The target is an excisionase-family DNA binding domain-containing protein from Pseudomonas abietaniphila.

Target sequence: MSQPQPVTPLALGIDDAATAIGVARSALYAIVARGEIESFKLGKRRLILVKNLDAYINRVAKEGAR

Starting nanobody, numbered sequentially rather than by an antibody scheme: EVQLQASGGGFVQPGGSLRLSCAASGSTSTPNLIGWFRQAPGKEREFVSAINVPGPDLSYYADSVKGRFTISRDNSKNTVYLQMNSLRAEDTATYYCAPIRVRPNAASFSYWGQGTQVTVSS

Computed backbone of the complex, before any changes:
Amino acid sequence: MSQPQPVTPLALGIDDAATAIGVARSALYAIVARGEIESFKLGKRRLILVKNLDAYINRVAKEGAR
Amino acid sequence: EVQLQASGGGFVQPGGSLRLSCAASGSTSTPNLIGWFRQAPGKEREFVSAINVPGPDLSYYADSVKGRFTISRDNSKNTVYLQMNSLRAEDTATYYCAPIRVRPNAASFSYWGQGTQVTVSS
Repeated sequence: MSQPQPVTPLALGIDDAATAIGVARSALYAIVARGEIESFKLGKRRLILVKNLDAYINRVAKEGAR
Repeated sequence: EVQLQASGGGFVQPGGSLRLSCAASGSTSTPNLIGWFRQAPGKEREFVSAINVPGPDLSYYADSVKGRFTISRDNSKNTVYLQMNSLRAEDTATYYCAPIRVRPNAASFSYWGQGTQVTVSS
């Protein structure tokens, strides 16, 4: 049986998501609380889809570039 | 305050490749997120790509460059690279790198510096 290949997760926990967009955990909670990035619960864990992090970075970087 | 300096631009034919460099000057610390941006004459500056340095190996790309451009970092040199392949005339622009500072209600950019010119023409 071959060893599983690592894959990029579809969703990240709050700590990893904060690191992925370059902010402190508290800053990410504020972003989520304002509704600027959607999150969801899976059991007791709060997760953020990687695609939502990508969309967020693209949006804020595009707006700041102008 | 750290400044990021873009270099490595030049003249290339369509389909060609270039690698841009973004070096931190006078500092050993870098932002967690470094981005590439470009501006062609008469157009607004647009986002190209960004890389997260300290954590997961995650990179971000504008749709217009996905599959053609690759962002990377050499931590030993405090340098971020943008490998640009399959270049098109539409990629002609001045390219800039800048720290991206994401905040709870916005992103901010502290300094645009001088850019490096990329010209793609037959």

All structures and binding changes here are computational predictions, unconfirmed by measurement.

## Variant 1

Problem: What does V102F, in the binder's CDR3 loop, do to the starting design?

Solution: It is predicted to be harmful. Val102 packs against the target's Val23 and Tyr56, whereas the variant has no reliable placement on the target. The aromatic ring may be too bulky here. The starting design remains the current lead.

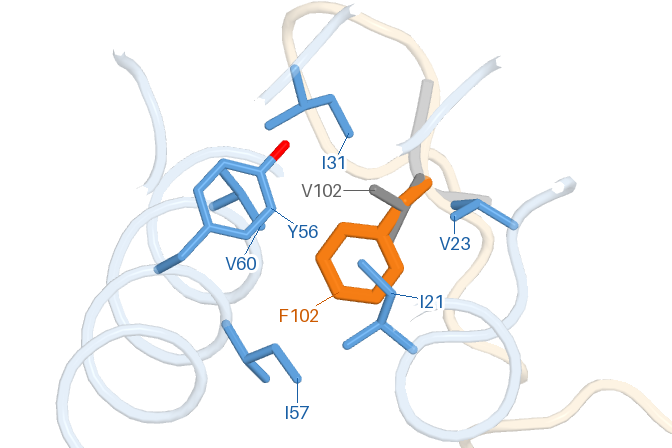
V102F, with the old side chain gray, the new one orange and target residues, including Val23 and Tyr56, blue. Dashes in these pictures mark polar contacts in a single prediction; the text counts only contacts that most of the models share.

## Variant 2

Problem: How do N52M and P56I fare together in the binder's CDR2?

Solution: The pair is predicted to be strongly deleterious. Asn52 hydrogen-bonds to the backbone of target Thr19 and rests on Ala20, while Pro56 lies against Thr19. No credible complex emerges after the swaps. Losing the polar amide or proline's rigidity could be responsible, but their effects cannot be separated.

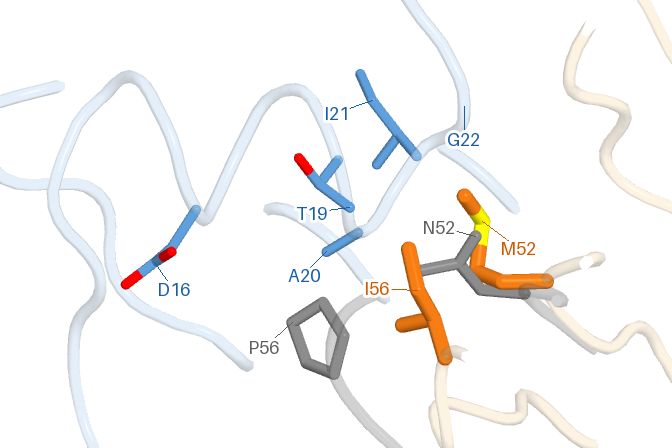
N52M and P56I, overlaid on the lead's pose near target Thr19 and Ala20.

## Variant 3

Problem: What follows from I100M in the binder's CDR3?

Solution: This swap is predicted to be beneficial and gives a new lead. Ile100 only grazes target Ala61, but Met100 packs against it, perhaps because its unbranched chain reaches farther. Binder Pro104 also gains target Ile31, and the backbone of binder Asn105 hydrogen-bonds to target Tyr56, although Val102 loses its packing there.

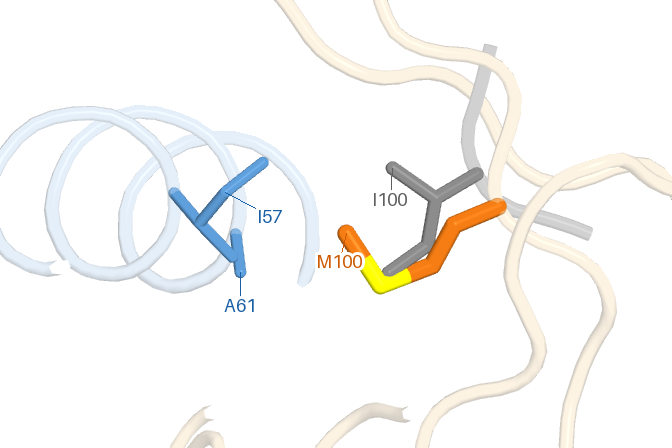
I100M beside target Ile57 and Ala61.

## Variant 4

Problem: With Met100 in place, what is the effect of L58W in the binder's CDR2?

Solution: The prediction is that it is very harmful. Leu58 sits against target Ala20, and with tryptophan the binding position becomes uncertain. The large ring may be hard to accommodate in this design, so the current lead stands.

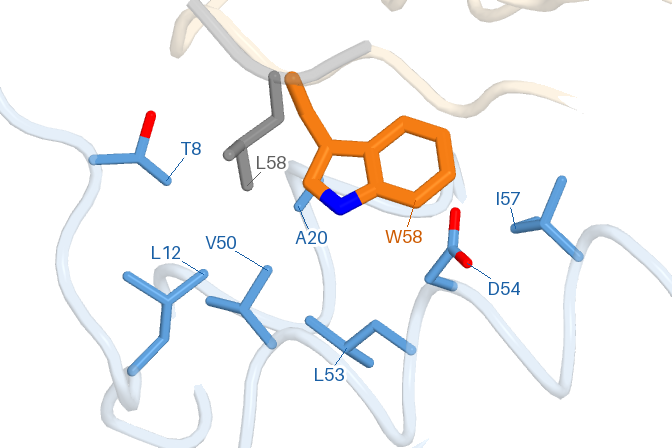
L58W, overlaid on the lead's pose near target Leu12, Ala20 and Val50.

## Variant 5

Problem: How does the binder respond to L33E in CDR1?

Solution: A strongly deleterious effect is predicted. Leu33 makes a hydrophobic contact with target Ile21, and the glutamate variant finds no dependable fit. Burying a charge against that nonpolar side chain is probably costly.

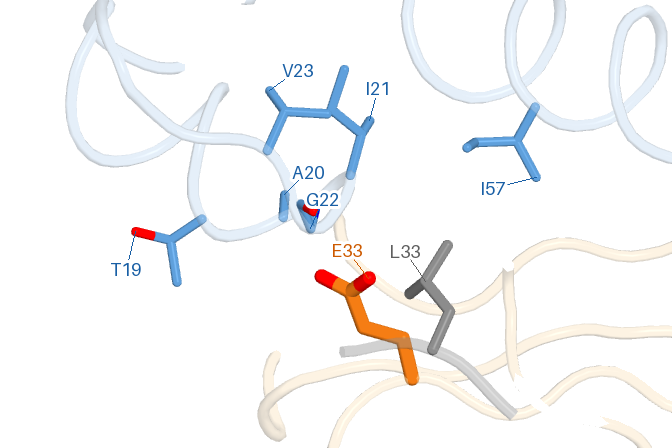
L33E, overlaid on the lead's pose near target Ile21 and Ile57.

## Variant 6

Problem: What happens when L58W in the binder's CDR2 is combined with N105H in CDR3?

Solution: Together they are predicted to be helpful, and both enter the current lead. Trp58 extends beyond target Ala20 to Pro9, Leu12 and Val50, a nonpolar patch suited to a broad ring. Asn105 hydrogen-bonded to target Arg34 and, through its backbone, to Glu36 and Tyr56; His105 only brushes the target.

Elsewhere in the binder, Val102 regains target Tyr56, the backbones of Pro104 and Ala107 hydrogen-bond to target Tyr56 and Val60 respectively, and Asn52 leaves target Ala20. Since L58W alone is predicted to be very harmful, its value evidently depends on position 105. N105H is not tested alone.

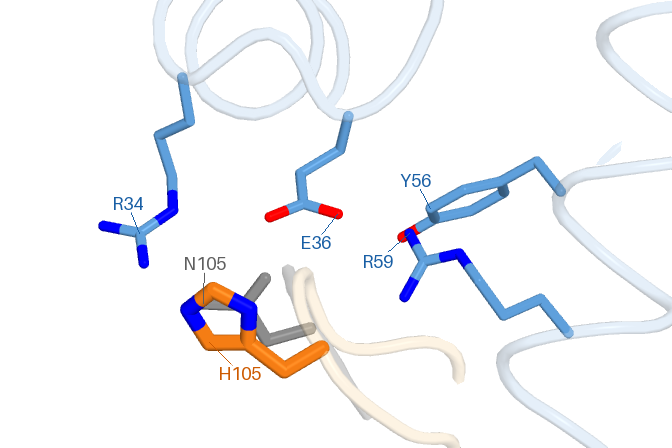
N105H beside target Arg34, Glu36, Tyr56 and Arg59.

## Variant 7

Problem: What comes of F109T in the binder's CDR3?

Solution: It is predicted to be highly deleterious. Phe109 lies against target Gly64, and the threonine variant cannot be placed with confidence. Glycine leaves a helix surface exposed, which a flat ring probably covers better than a short, polar side chain.

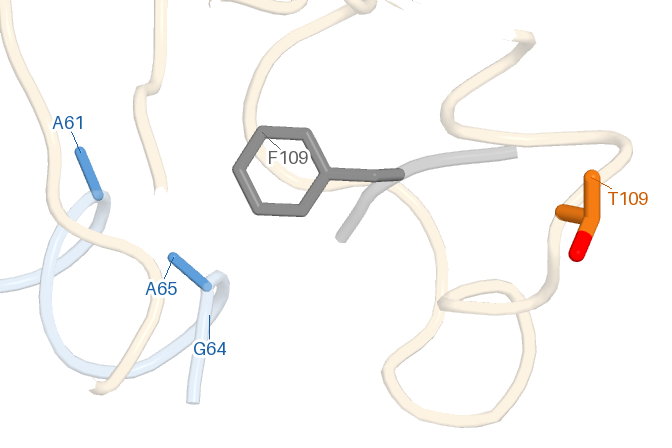
F109T, overlaid on the lead's pose near target Ala61, Gly64 and Ala65.

## Variant 8

Problem: How does the binder fare with L33W in CDR1 plus R103Y in CDR3?

Solution: The combination is predicted to be very harmful. In the current lead, Leu33 nestles against target Ile21 and Ile57, and the backbone of Arg103 hydrogen-bonds to target Tyr56. The variant yields no trustworthy complex. Tryptophan might crowd the isoleucines, but neither swap can be singled out.

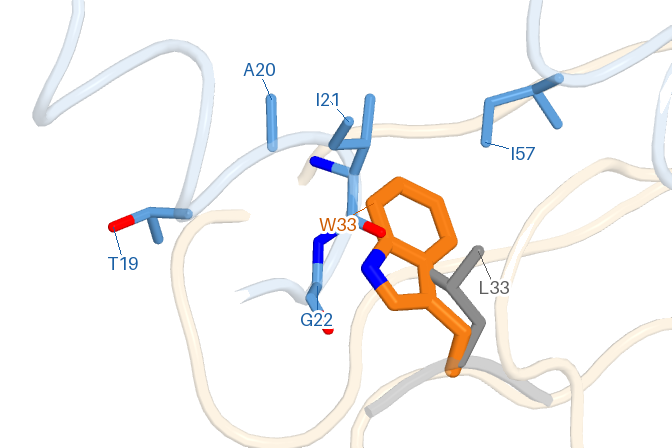
L33W, overlaid on the lead's pose near target Ile21 and Ile57.

## Variant 9

Problem: What does P54D do in the binder's CDR2?

Solution: A large deleterious effect is predicted. Pro54 has only glancing contact with target Thr19, yet aspartate leaves the binding position unresolved. The contacts do not explain this; proline may help shape the loop.

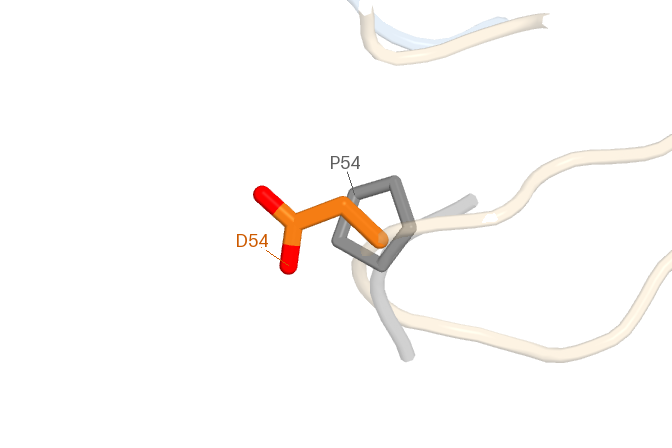
P54D, overlaid on the lead's pose, with no target residue close enough to draw.

## Variant 10

Problem: What results from pairing A107K with F109T in the binder's CDR3?

Solution: These swaps are predicted to be very harmful together. Ala107 packs against target Val60 and shares a backbone hydrogen bond with it, while Phe109 covers Gly64. No convincing complex remains. F109T fares similarly alone, so this says little about lysine.

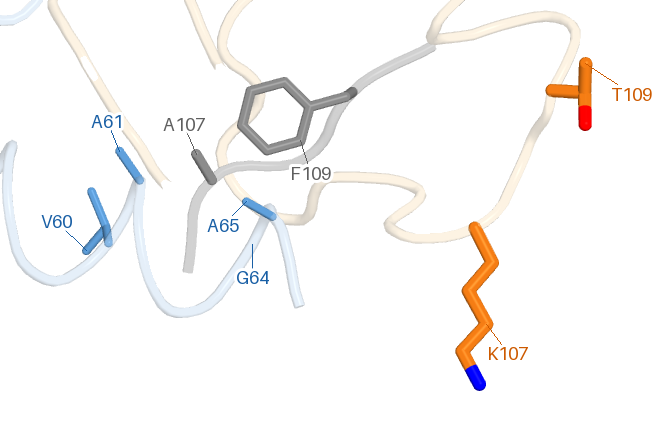
A107K and F109T, overlaid on the lead's pose near target Val60 and Gly64.

## Variant 11

Problem: What is the effect of H105Q in the binder's CDR3?

Solution: Glutamine is predicted to be strongly deleterious. His105 merely skims target Arg34, Glu36, Arg59, Val60 and Glu63, but the variant has no reliable fit. Such light contacts do not account for so large a change.

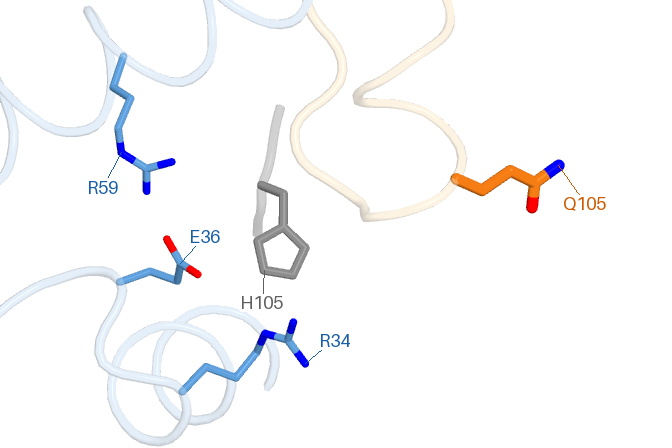
H105Q, overlaid on the lead's pose near target Arg34, Glu36 and Arg59.

## Variant 12

Problem: How does A107L fare in the binder's CDR3?

Solution: The swap is predicted to be very harmful. Ala107 sits close enough to target Val60 for their backbones to hydrogen-bond, and with leucine the placement is uncertain. A larger side chain plausibly prevents that close approach.

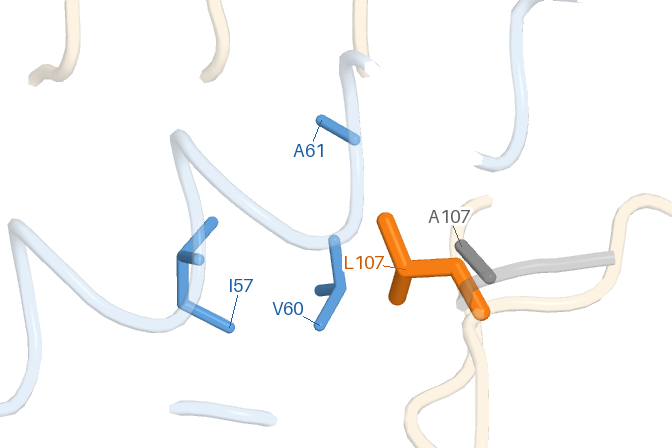
A107L beside target Ile57, Val60 and Ala61.

## Variant 13

Problem: What follows from F109I in the binder's CDR3?

Solution: Isoleucine is predicted to be highly deleterious. The Phe109 ring over target Gly64 is gone, and no dependable complex forms in the model. Taken with the threonine result, this suggests that hydrophobicity is insufficient and that the ring's shape or reach matters.

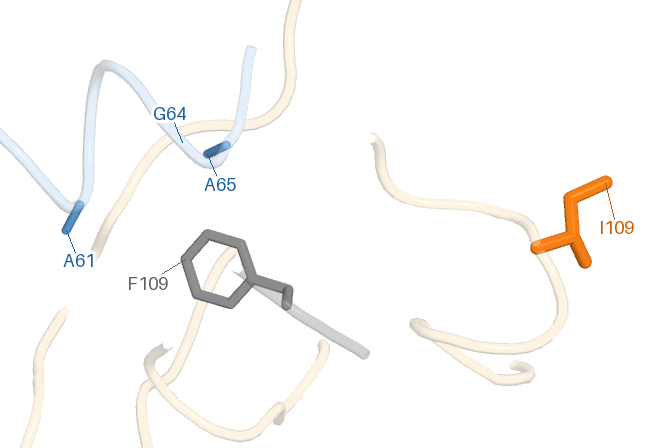
F109I, overlaid on the lead's pose near target Ala61, Gly64 and Ala65.

## Variant 14

Problem: What does H105G do in the binder's CDR3?

Solution: It is predicted to be beneficial, and Gly105 joins the current lead. Histidine's faint contacts give way to backbone hydrogen bonds with target Glu36 and Tyr56. Binder Phe47, Val102 and Pro104 gain packing on target Lys62, Ile57 and Ala30 respectively, though the backbone bonds from Pro104 and Ala107 disappear.

Glycine's flexibility may let the loop settle. Size alone is no explanation, since predictions with Trp58 present favor histidine over the smaller asparagine.

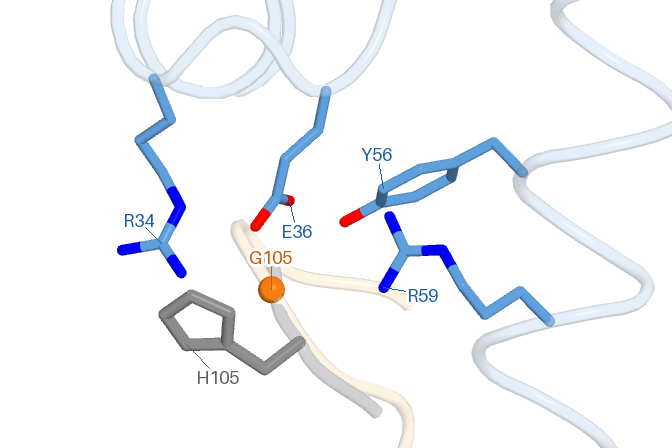
H105G beside target Arg34, Glu36, Tyr56 and Arg59.

## Variant 15

Problem: How does the binder respond to P104D in CDR3?

Solution: A harmful effect is predicted. Pro104 packs against target Ala30 and Ile31, whereas Asp104 only grazes Arg34. The new Phe47 and Val102 contacts vanish, as does the bond from binder Arg103 to target Tyr56. A rigid, nonpolar ring seems to suit this patch better than a charge.

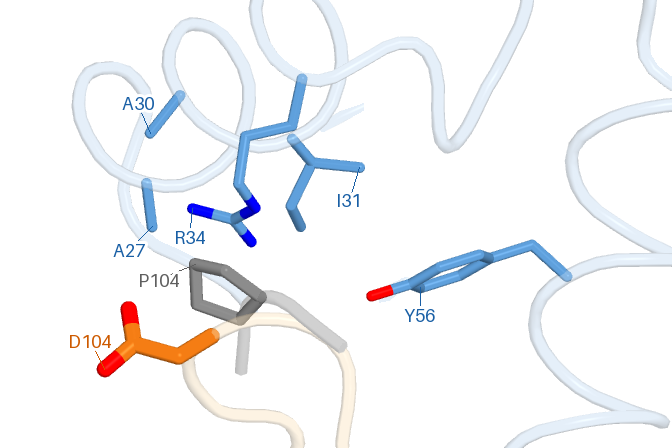
P104D beside target Ala30, Ile31 and Arg34.

## Variant 16

Problem: What comes of A106R in the binder's CDR3?

Solution: It is predicted to be neutral and is not kept. Alanine and arginine alike make only marginal contact with target Tyr56 and Val60, suggesting that the side chain points toward solvent.

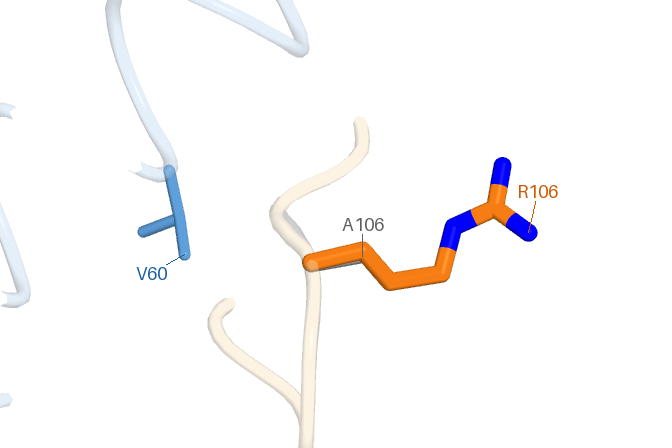
A106R beside target Val60.

## What this target wants

The best design comes from variant 14 and carries L58W, I100M and N105G relative to the start. It is predicted to bind far better, with moderate confidence in the modelled interface.

Final sequence: EVQLQASGGGFVQPGGSLRLSCAASGSTSTPNLIGWFRQAPGKEREFVSAINVPGPDWSYYADSVKGRFTISRDNSKNTVYLQMNSLRAEDTATYYCAPMRVRPGAASFSYWGQGTQVTVSS

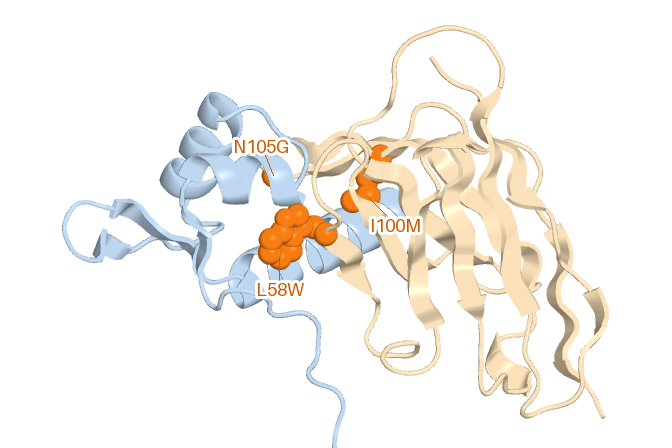
The final complex, target pale blue and binder pale orange, with side chains changed from the start as orange spheres.

The predictions favor nonpolar side chains fitted to a largely helical target surface. Binder Leu33 meets target Ile21, Met100 reaches Ile57 and Ala61, Val102 fits among Val23, Tyr56 and Ile57, and Pro104 rests on Ala30 and Ile31. Binder position 107 appears to need a small residue against target Val60, and 109 an aromatic ring over Gly64. Binder Trp58 covers target Leu12, Ala20 and Val50, but is favored only with glycine or histidine at 105, glycine being preferred for a loop whose backbone bonds to target Glu36 and Tyr56.

Untested framework residues complete the modelled interface: binder Phe37, Phe47, Tyr60 and Trp112 pack along the target's C-terminal helix, while Glu44 and Lys66 form salt bridges with target Arg66 and Asp54.

The predictions disfavor acidic residues at binder positions 33, 54 and 104, extra bulk at 102 and 107, glutamine at 105, and threonine or isoleucine at 109. They also argue against the paired swaps N52M with P56I and L33W with R103Y.